# Recognizing a thioredoxin-like fold with a helical minibinder

A protein surface made largely of loops poses a mixed chemical problem. Nonpolar side chains lie beside charges and exposed backbone groups, so a binder must cover the former without taking water from the latter and offering nothing in return. Here the surface belongs to a thioredoxin-like fold domain-containing protein from Enterococcaceae, and the binder is a helical miniprotein of 64 residues. Nothing is measured in this study: every structure and every effect on binding is a model's prediction.

Target sequence: MGTTKIDTTKVTSSVGIKIGKSDAPNLLFEFVNLRCPFCKQWWDEKLDLISKEVKNDNLHYVIKLFNKDSASLSLGNVMHEYVPNNDQAIKIITDIYNTQSQWGILGSPEEVRAFAETTLGLTKQHNDKMLQDVMEEAVNANVHFVPTLIVDGFDFDQKISNDDFLSLLR

Starting binder: MEKARELREMMQELFGVKNYKEAVELFKDLYPGYADMYGIKSDEEADEILEELEIAFEEYEANQ

A model of the two together, with the target as the first chain:
Amino acid sequence: MGTTKIDTTKVTSSVGIKIGKSDAPNLLFEFVNLRCPFCKQWWDEKLDLISKEVKNDNLHYVIKLFNKDSASLSLGNVMHEYVPNNDQAIKIITDIYNTQSQWGILGSPEEVRAFAETTLGLTKQHNDKMLQDVMEEAVNANVHFVPTLIVDGFDFDQKISNDDFLSLLR
Amino acid sequence: MEKARELREMMQELFGVKNYKEAVELFKDLYPGYADMYGIKSDEEADEILEELEIAFEEYEANQ
Repeated sequence: MGTTKIDTTKVTSSVGIKIGKSDAPNLLFEFVNLRCPFCKQWWDEKLDLISKEVKNDNLHYVIKLFNKDSASLSLGNVMHEYVPNNDQAIKIITDIYNTQSQWGILGSPEEVRAFAETTLGLTKQHNDKMLQDVMEEAVNANVHFVPTLIVDGFDFDQKISNDDFLSLLR
Repeated sequence: MEKARELREMMQELFGVKNYKEAVELFKDLYPGYADMYGIKSDEEADEILEELEIAFEEYEANQ
């Protein structure tokens, strides 16, 4: 299916979960769906590196939870409702990814919701506007795929090596 | 066809894909992640792999 080019000038730091100093020299955007194992792979491999750069005031990190309509990924849309837009986001996303093999095979959104609330102990957030804004931004920027990572206008996916990822940072 | 069978197996194992319709929906969401892995260099090749993917699901279902 033809998706040719992302317009990275349409991707903004104002949409999503913002982590780290807004005036950091590097900017990372991450369009992800929490049901996607490739998104989990990115998180598992890069989170420590990303966290270190954020802590050193070198990176502004924006997580864009991207609702998708495919049957497989739509279960992740349920989990996106449980991620707060605050300093607990990284821990909660990590807990959701770490249990992905359990909730990602459930047969309905209701079962995933029960897993989020009962097993993970999460509270539904009032984040519908943020999730809608992510979907609208993705349309405007021609972002169709998860994961889509963008560092300072350069887009890539989860396959980037740690060394190559670090080389993108100024 | 080997690429399509590998793709079907991956979709079934990692994403819980149950049939070709779900596979097409998923492929549209994940296409760049698959392209390098399967050597897909154009939209025409992507369409070819999707046609072969349908056959791969038919083969799988016939052997169940």

Each mutant is made from, and compared with, the best design so far, called the reference. The first reference is the starting binder, which the model cannot place on the target with confidence.

## Helix 3 and the target's Phe38

Carrying Y34F, the binder is predicted to form a far stronger interaction with the target than the reference does. The complex now takes a definite shape, with Phe34, in the binder's third helix, resting against the target's Phe38. The edit removes only a hydroxyl group, which may have been awkward to accommodate beside a nonpolar ring. Without a reliable structure of the tyrosine form, that remains an inference. This mutant becomes the reference.

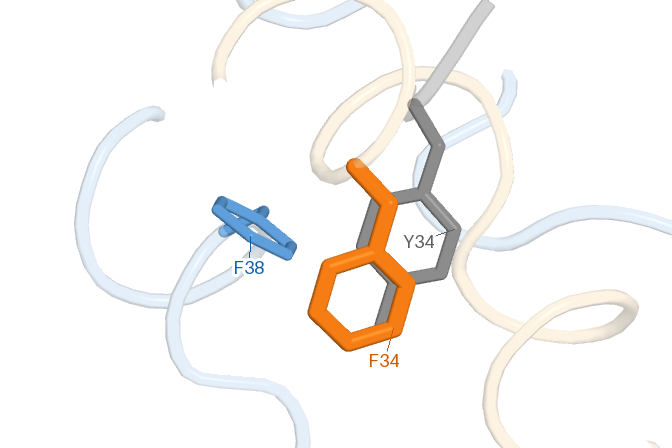
Y34F beside the target's Phe38, with the old side chain in gray, the new one in orange and target residues in blue. Only one of the repeated predictions is pictured each time, with dashes for its possible hydrogen bonds; a bond that most other predictions lack is treated as absent in the text.

For G33S, at the neighboring position, the computed verdict is detrimental. Gly33 only grazes the target's Phe38 and Gln158, whereas serine lies against the ring and forms a hydrogen bond with the glutamine. Other contacts shift, however. The binder's Phe15 gains a backbone hydrogen bond to Ser72 but loses its packing with Arg35, Leu26 leaves Ser72, and Leu30 trades Leu73 for Val146. Even a small side chain here may nudge the binder out of its seat, and glycine is retained.

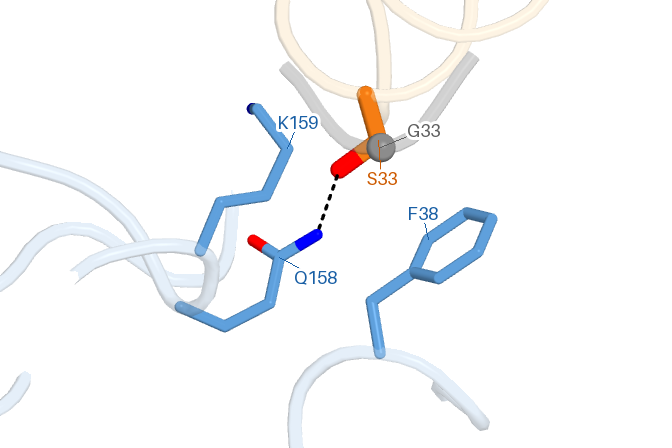
G33S with the target's Phe38, Gln158 and Lys159.

## The middle of the binder and its neighbors

The K28E mutant is expected to bind about as well as the reference. Position 28, in helix 2, touches the target's Met1 as either lysine or glutamate, although the binder's Leu26 loses contact with Leu73. Both side chains offer methylene groups to a methionine, and neither forms a salt bridge with the target, which may be why reversing the charge matters so little. The reference is unchanged.

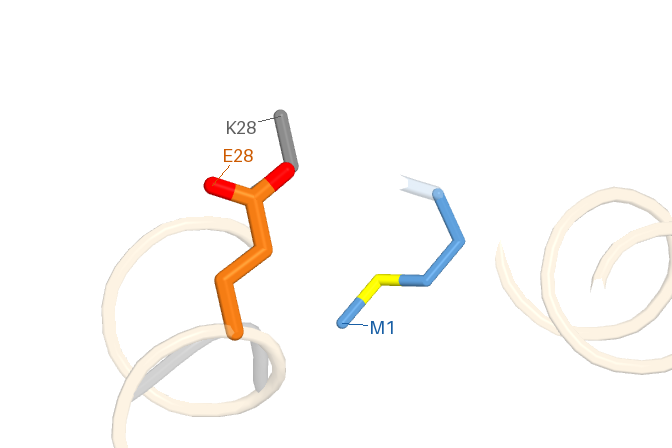
K28E beside the target's Met1.

With L14F and L30F together, the mutant is modelled as an equally good binder. Residue 14, in helix 1, keeps its backbone hydrogen bond to the target's Arg35. In helix 2, Leu30 touches the target's Cys36, Phe38 and Leu73, and phenylalanine extends that reach to Pro37 and Val146. Meanwhile the binder's Phe15 loses Ser72 and Leu26 loses Leu73. The larger ring seems to fit, with the gains perhaps offset by these losses, but the edits cannot be judged separately. Neither is kept.

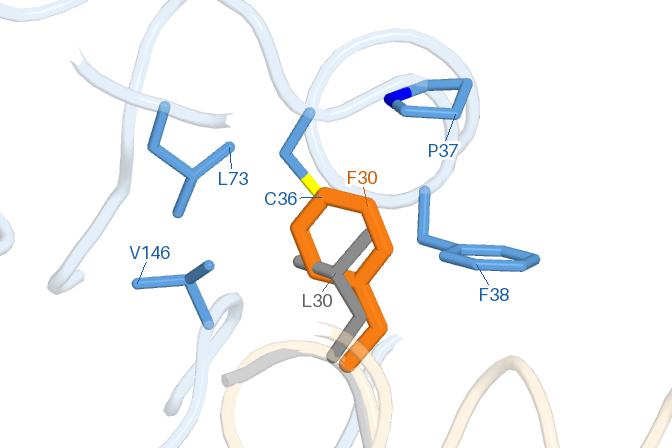
L30F among the target's Cys36, Pro37, Phe38, Leu73 and Val146.

Introduced at the start of helix 3, P32Y is a neutral change for predicted binding. Proline touches the target's Phe145 and Asp157, while tyrosine keeps only Phe145. The binder's Asp36 also comes close to Asp157, placing two negative charges together. An aromatic ring is evidently tolerated here, but with no net advantage, and proline stays.

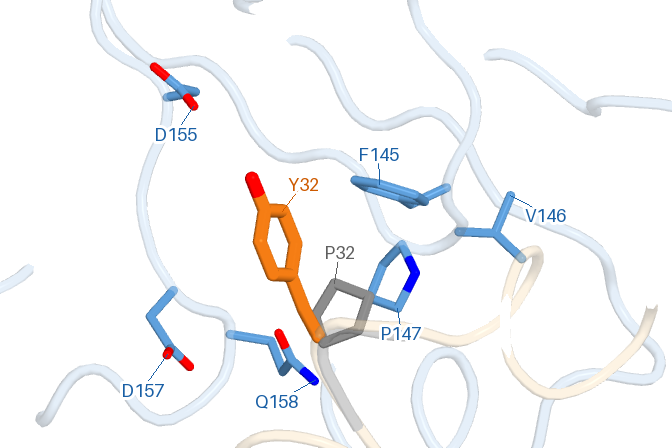
P32Y near the target's Phe145, Val146, Pro147, Asp157 and Gln158.

## The nonpolar patch around the target's Pro37

Carrying F15S, the binder is predicted to interact far more weakly than the reference. Phe15, in helix 1, lies against the target's Arg35, Pro37 and Ser72; with serine, no reliable arrangement of the complex emerges. A phenyl ring offers a broad face to a proline ring and to the aliphatic stem of an arginine. Serine is too short and polar to do likewise, which suggests that Phe15 is an anchor. The edit is dropped.

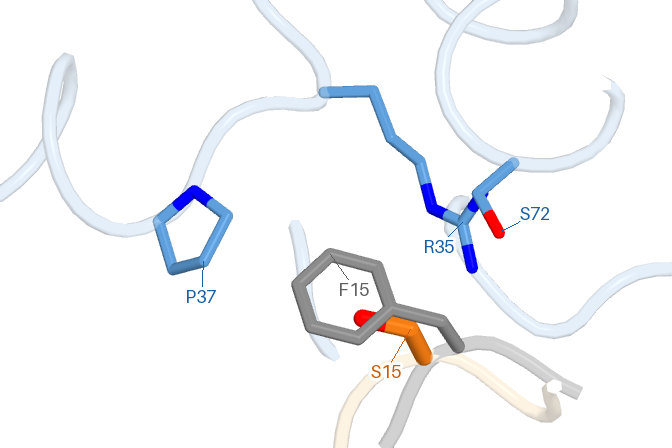
F15S with the target's Arg35, Pro37 and Ser72.

The model judges L30I detrimental. Where leucine touches the target's Cys36, Phe38 and Leu73, isoleucine reaches only Phe38. The binder's Phe15 shifts toward those same residues and away from Arg35 and Ser72, and Pro32 loses Asp157. Since the two side chains are isomers, shape is the likely cause. Isoleucine branches next to the backbone, while leucine and the tolerated phenylalanine branch farther out and may fill this space better. Leucine remains.

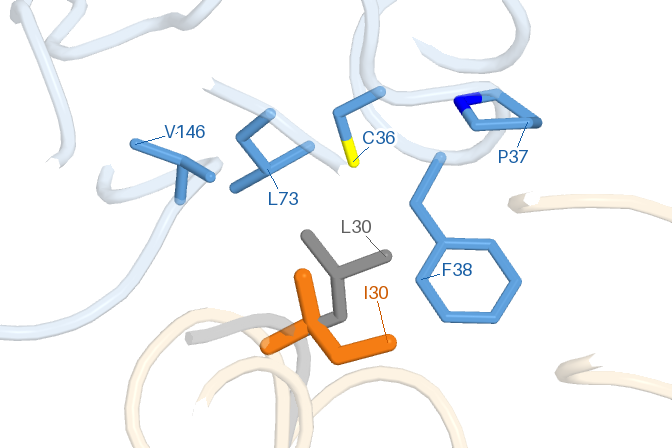
L30I among the target's Cys36, Pro37, Phe38, Leu73 and Val146.

## Helix 4 and the target's amino terminus

The mutant combining L14E and D43E probably binds about as well as the reference, according to the model. Glu14 preserves the hydrogen bond to the target's Arg35, as Phe14 does, which makes sense for a bond made by the backbone. In helix 4, Asp43 rests against the target's Met1, whereas the longer glutamate only brushes Met1 and Gly2. The binder's Phe15 gains a backbone hydrogen bond to Ser72, and Tyr31 loses Phe145. Neither edit is carried forward.

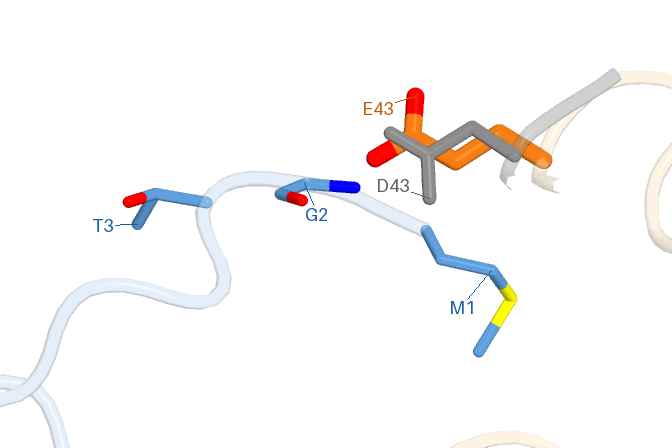
D43E near the target's Met1, Gly2 and Thr3.

When G33S and D43E are combined, the result is predicted to be a far worse binder. Ser33 again meets the target's Phe38 and bonds to Gln158, while Glu43 moves from Met1 to Thr3, touching it and forming a hydrogen bond. The binder's Phe15 gains a backbone bond to Arg35 but no longer packs with Arg35 or Ser72, and Lys28 leaves Met1. G33S is unfavorable alone, and the deeper loss here suggests that D43E adds to the disturbance in this setting. New hydrogen bonds do not make up for it, and the reference stands.

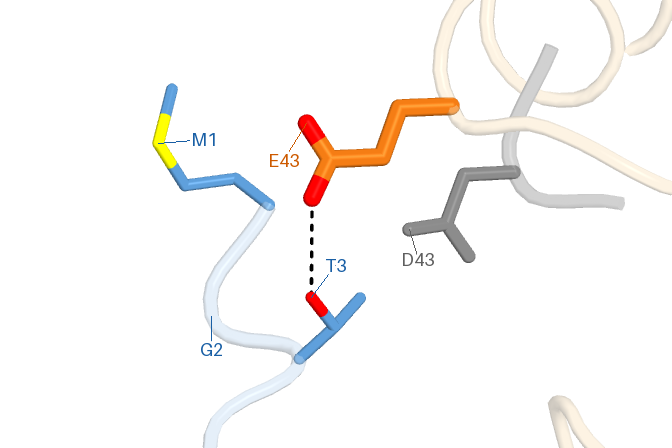
D43E, in the mutant that also carries G33S, with the target's Met1, Gly2 and Thr3.

## Helix 2 and the loop from Lys68 to Leu73

Introduced together, E22R and E25T are a large setback for predicted binding. In the reference, Glu22 touches the target's Ala71 and Glu25 touches Ser70; the mutant cannot be positioned reliably. The pair removes two negative charges, adds a positive one, and puts a short, branched residue into a helix. Altered electrostatics, lost reach or a less stable helix could each contribute, and neither edit can be singled out. Both are discarded.

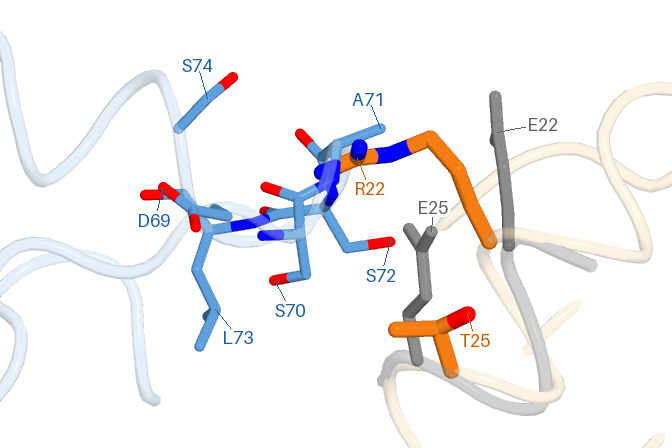
E22R and E25T, laid onto the reference's pose, beside the target's loop from Asp69 to Ser74.

Carrying E25Q alone, the binder forms an interaction predicted to match that of the reference. Glutamine keeps glutamate's contact with the target's Ser70, while the binder's Phe15 gains a backbone hydrogen bond to Ser72 and Leu26 loses its contact there. An amide of similar size thus serves as well as the acid, implying that the charge at position 25 is dispensable. With nothing gained, Glu25 stays.

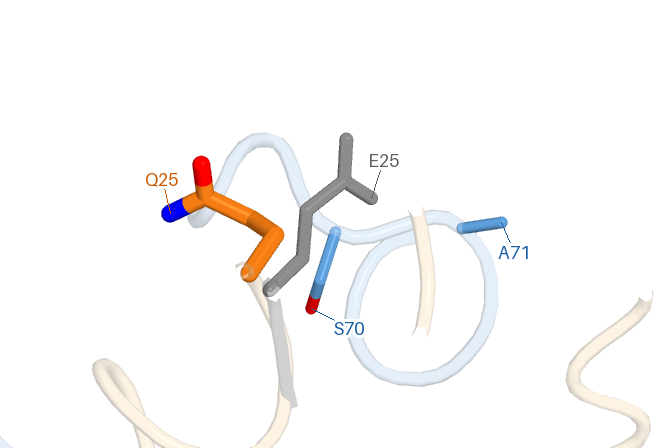
E25Q beside the target's Ser70 and Ala71.

For D29H, the computed verdict is severely detrimental. Asp29 forms a salt bridge with the target's Lys68, a hydrogen bond with Ser70 and a backbone-to-backbone hydrogen bond with Val146, and it also touches Leu73. With histidine, the model finds no dependable binding mode. A compact carboxylate can pair with a lysine and accept a hydrogen bond at once, which a bulkier, mostly neutral imidazole is unlikely to reproduce. Aspartate is retained.

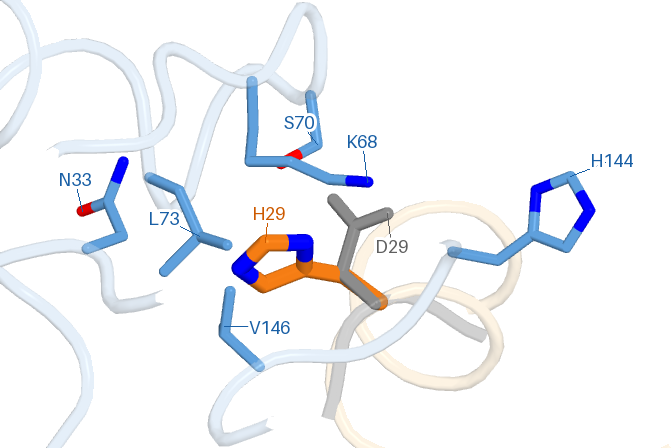
D29H, laid onto the reference's pose, among the target's Lys68, Ser70, Leu73, His144 and Val146.

## Around the target's Met1

The A46M mutant is expected to bind far worse than the reference. Both alanine and methionine at this helix 4 position touch the target's Met1, but in the mutant the binder's Tyr31 and Asp43 lose their contacts with it. Phe15 gains a backbone hydrogen bond to Ser72. The longer side chain may crowd Met1 away from its other partners, although these modest changes hardly account for so large a loss. Alanine stays.

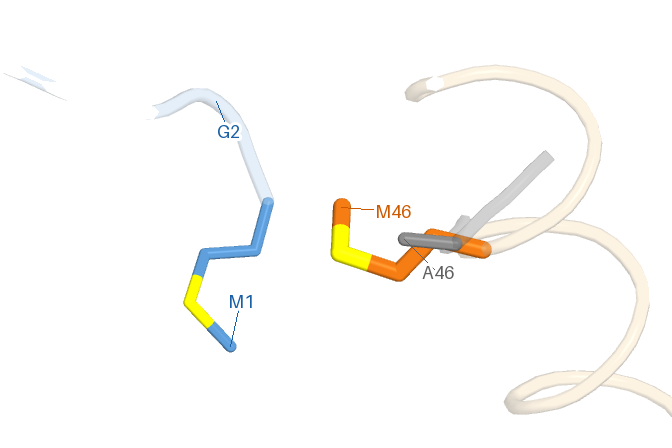
A46M beside the target's Met1 and Gly2.

With K28E and G33S together, the mutant is modelled as a far poorer binder. Residue 28 now leaves the target's Met1 and only skims Phe145, while the binder's Asp43 gains a hydrogen bond to the Met1 backbone. Ser33 repeats its contacts with Phe38 and Gln158, with the same shifts in the binder's Phe15, Leu26 and Leu30 as when it acts alone. K28E is neutral by itself, yet the pair fares worse than G33S, so tolerance of an edit appears to depend on its surroundings. Neither is adopted.

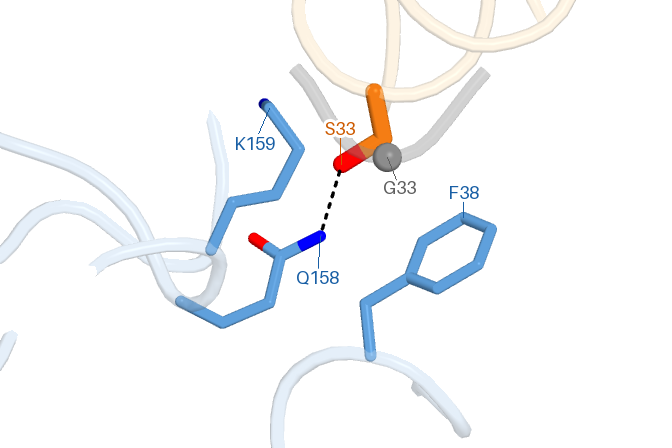
G33S, in the mutant that also carries K28E, with the target's Phe38, Gln158 and Lys159.

## The target's Asp157 and Gln158, and the adjoining surface

Introduced together into helix 3, F34S and D36R are a large improvement for predicted binding. Ser34 keeps phenylalanine's contact with the target's Phe38 and adds a hydrogen bond to Gln158. The binder's Asp36 touches Lys159, whereas Arg36 forms a salt bridge with Asp157, supplying an opposite charge near that acid. The binder's Met10 and Leu14 now reach Phe38, and Phe15 reaches the target's Cys36. Packing is lost between Phe15 and Arg35, Leu26 and Leu73, and Leu30 and Cys36.

The smaller residue at 34 may let helix 1 close over Phe38 while the salt bridge secures the edge, but neither edit is tested alone. The pair does show that position 34 need not be aromatic or free of a hydroxyl group. This mutant becomes the reference.

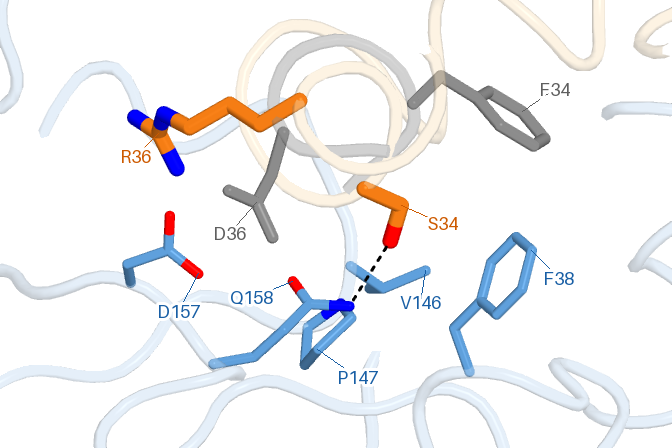
F34S and D36R, with the old binder laid onto the new pose, near the target's Phe38, Asp157 and Gln158.

Carrying F15Q and E25Q, the binder is predicted to interact far more weakly than this new reference. There, Phe15 touches the target's Cys36, Pro37, Phe38, Ser72 and Leu73 and bonds to Arg35 through its backbone, while Glu25 touches Ser70 and bonds to the backbone of Ala71. The mutant has no well-defined placement. Because E25Q is neutral in the earlier reference and F15S is so damaging, loss of the ring is the likelier cause, though this pair does not isolate it. Neither edit is kept.

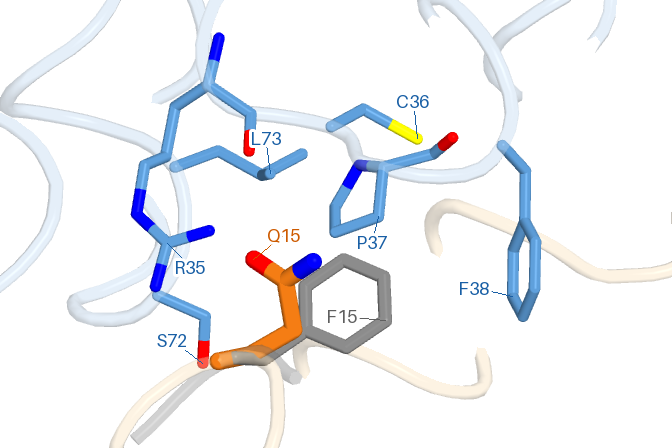
F15Q, laid onto the reference's pose, among the target's Arg35, Cys36, Pro37, Phe38, Ser72 and Leu73.

## What the site asks of a binder

The best design overall is the F34S and D36R mutant, which differs from the starting binder by Y34S and D36R. It has a confidently modelled interface and far better predicted binding than the start.

Final binder: MEKARELREMMQELFGVKNYKEAVELFKDLYPGSARMYGIKSDEEADEILEELEIAFEEYEANQ

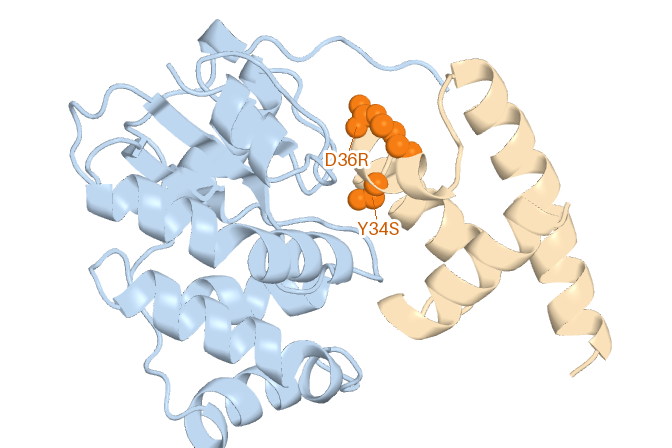
The final complex, with the target in pale blue, the binder in pale orange and the side chains that differ from the start as orange spheres.

The predictions favor a nonpolar center bordered by matched polar groups. The binder's Phe15 supplies a ring to the patch around the target's Pro37, while Met10, Leu14, Leu30 and Met37 gather around Phe38. Position 30 suits leucine and appears to accept phenylalanine. At the border, the favored arrangement has the binder's Asp29 facing Lys68 and Ser70, and Ser34 with Arg36 facing Gln158 and Asp157. Small residues are preferred at binder positions 33 and 46, namely glycine near Phe38 and alanine against Met1.

Binder positions 14, 25, 28 and 32 allow some variation, at least in the Phe34 background. The predictions argue against polar replacements for Phe15, histidine at 29, isoleucine at 30, serine at 33, methionine at 46, and the pairing of Arg22 with Thr25. They favor an added contact only when the rest of the interface still fits around it.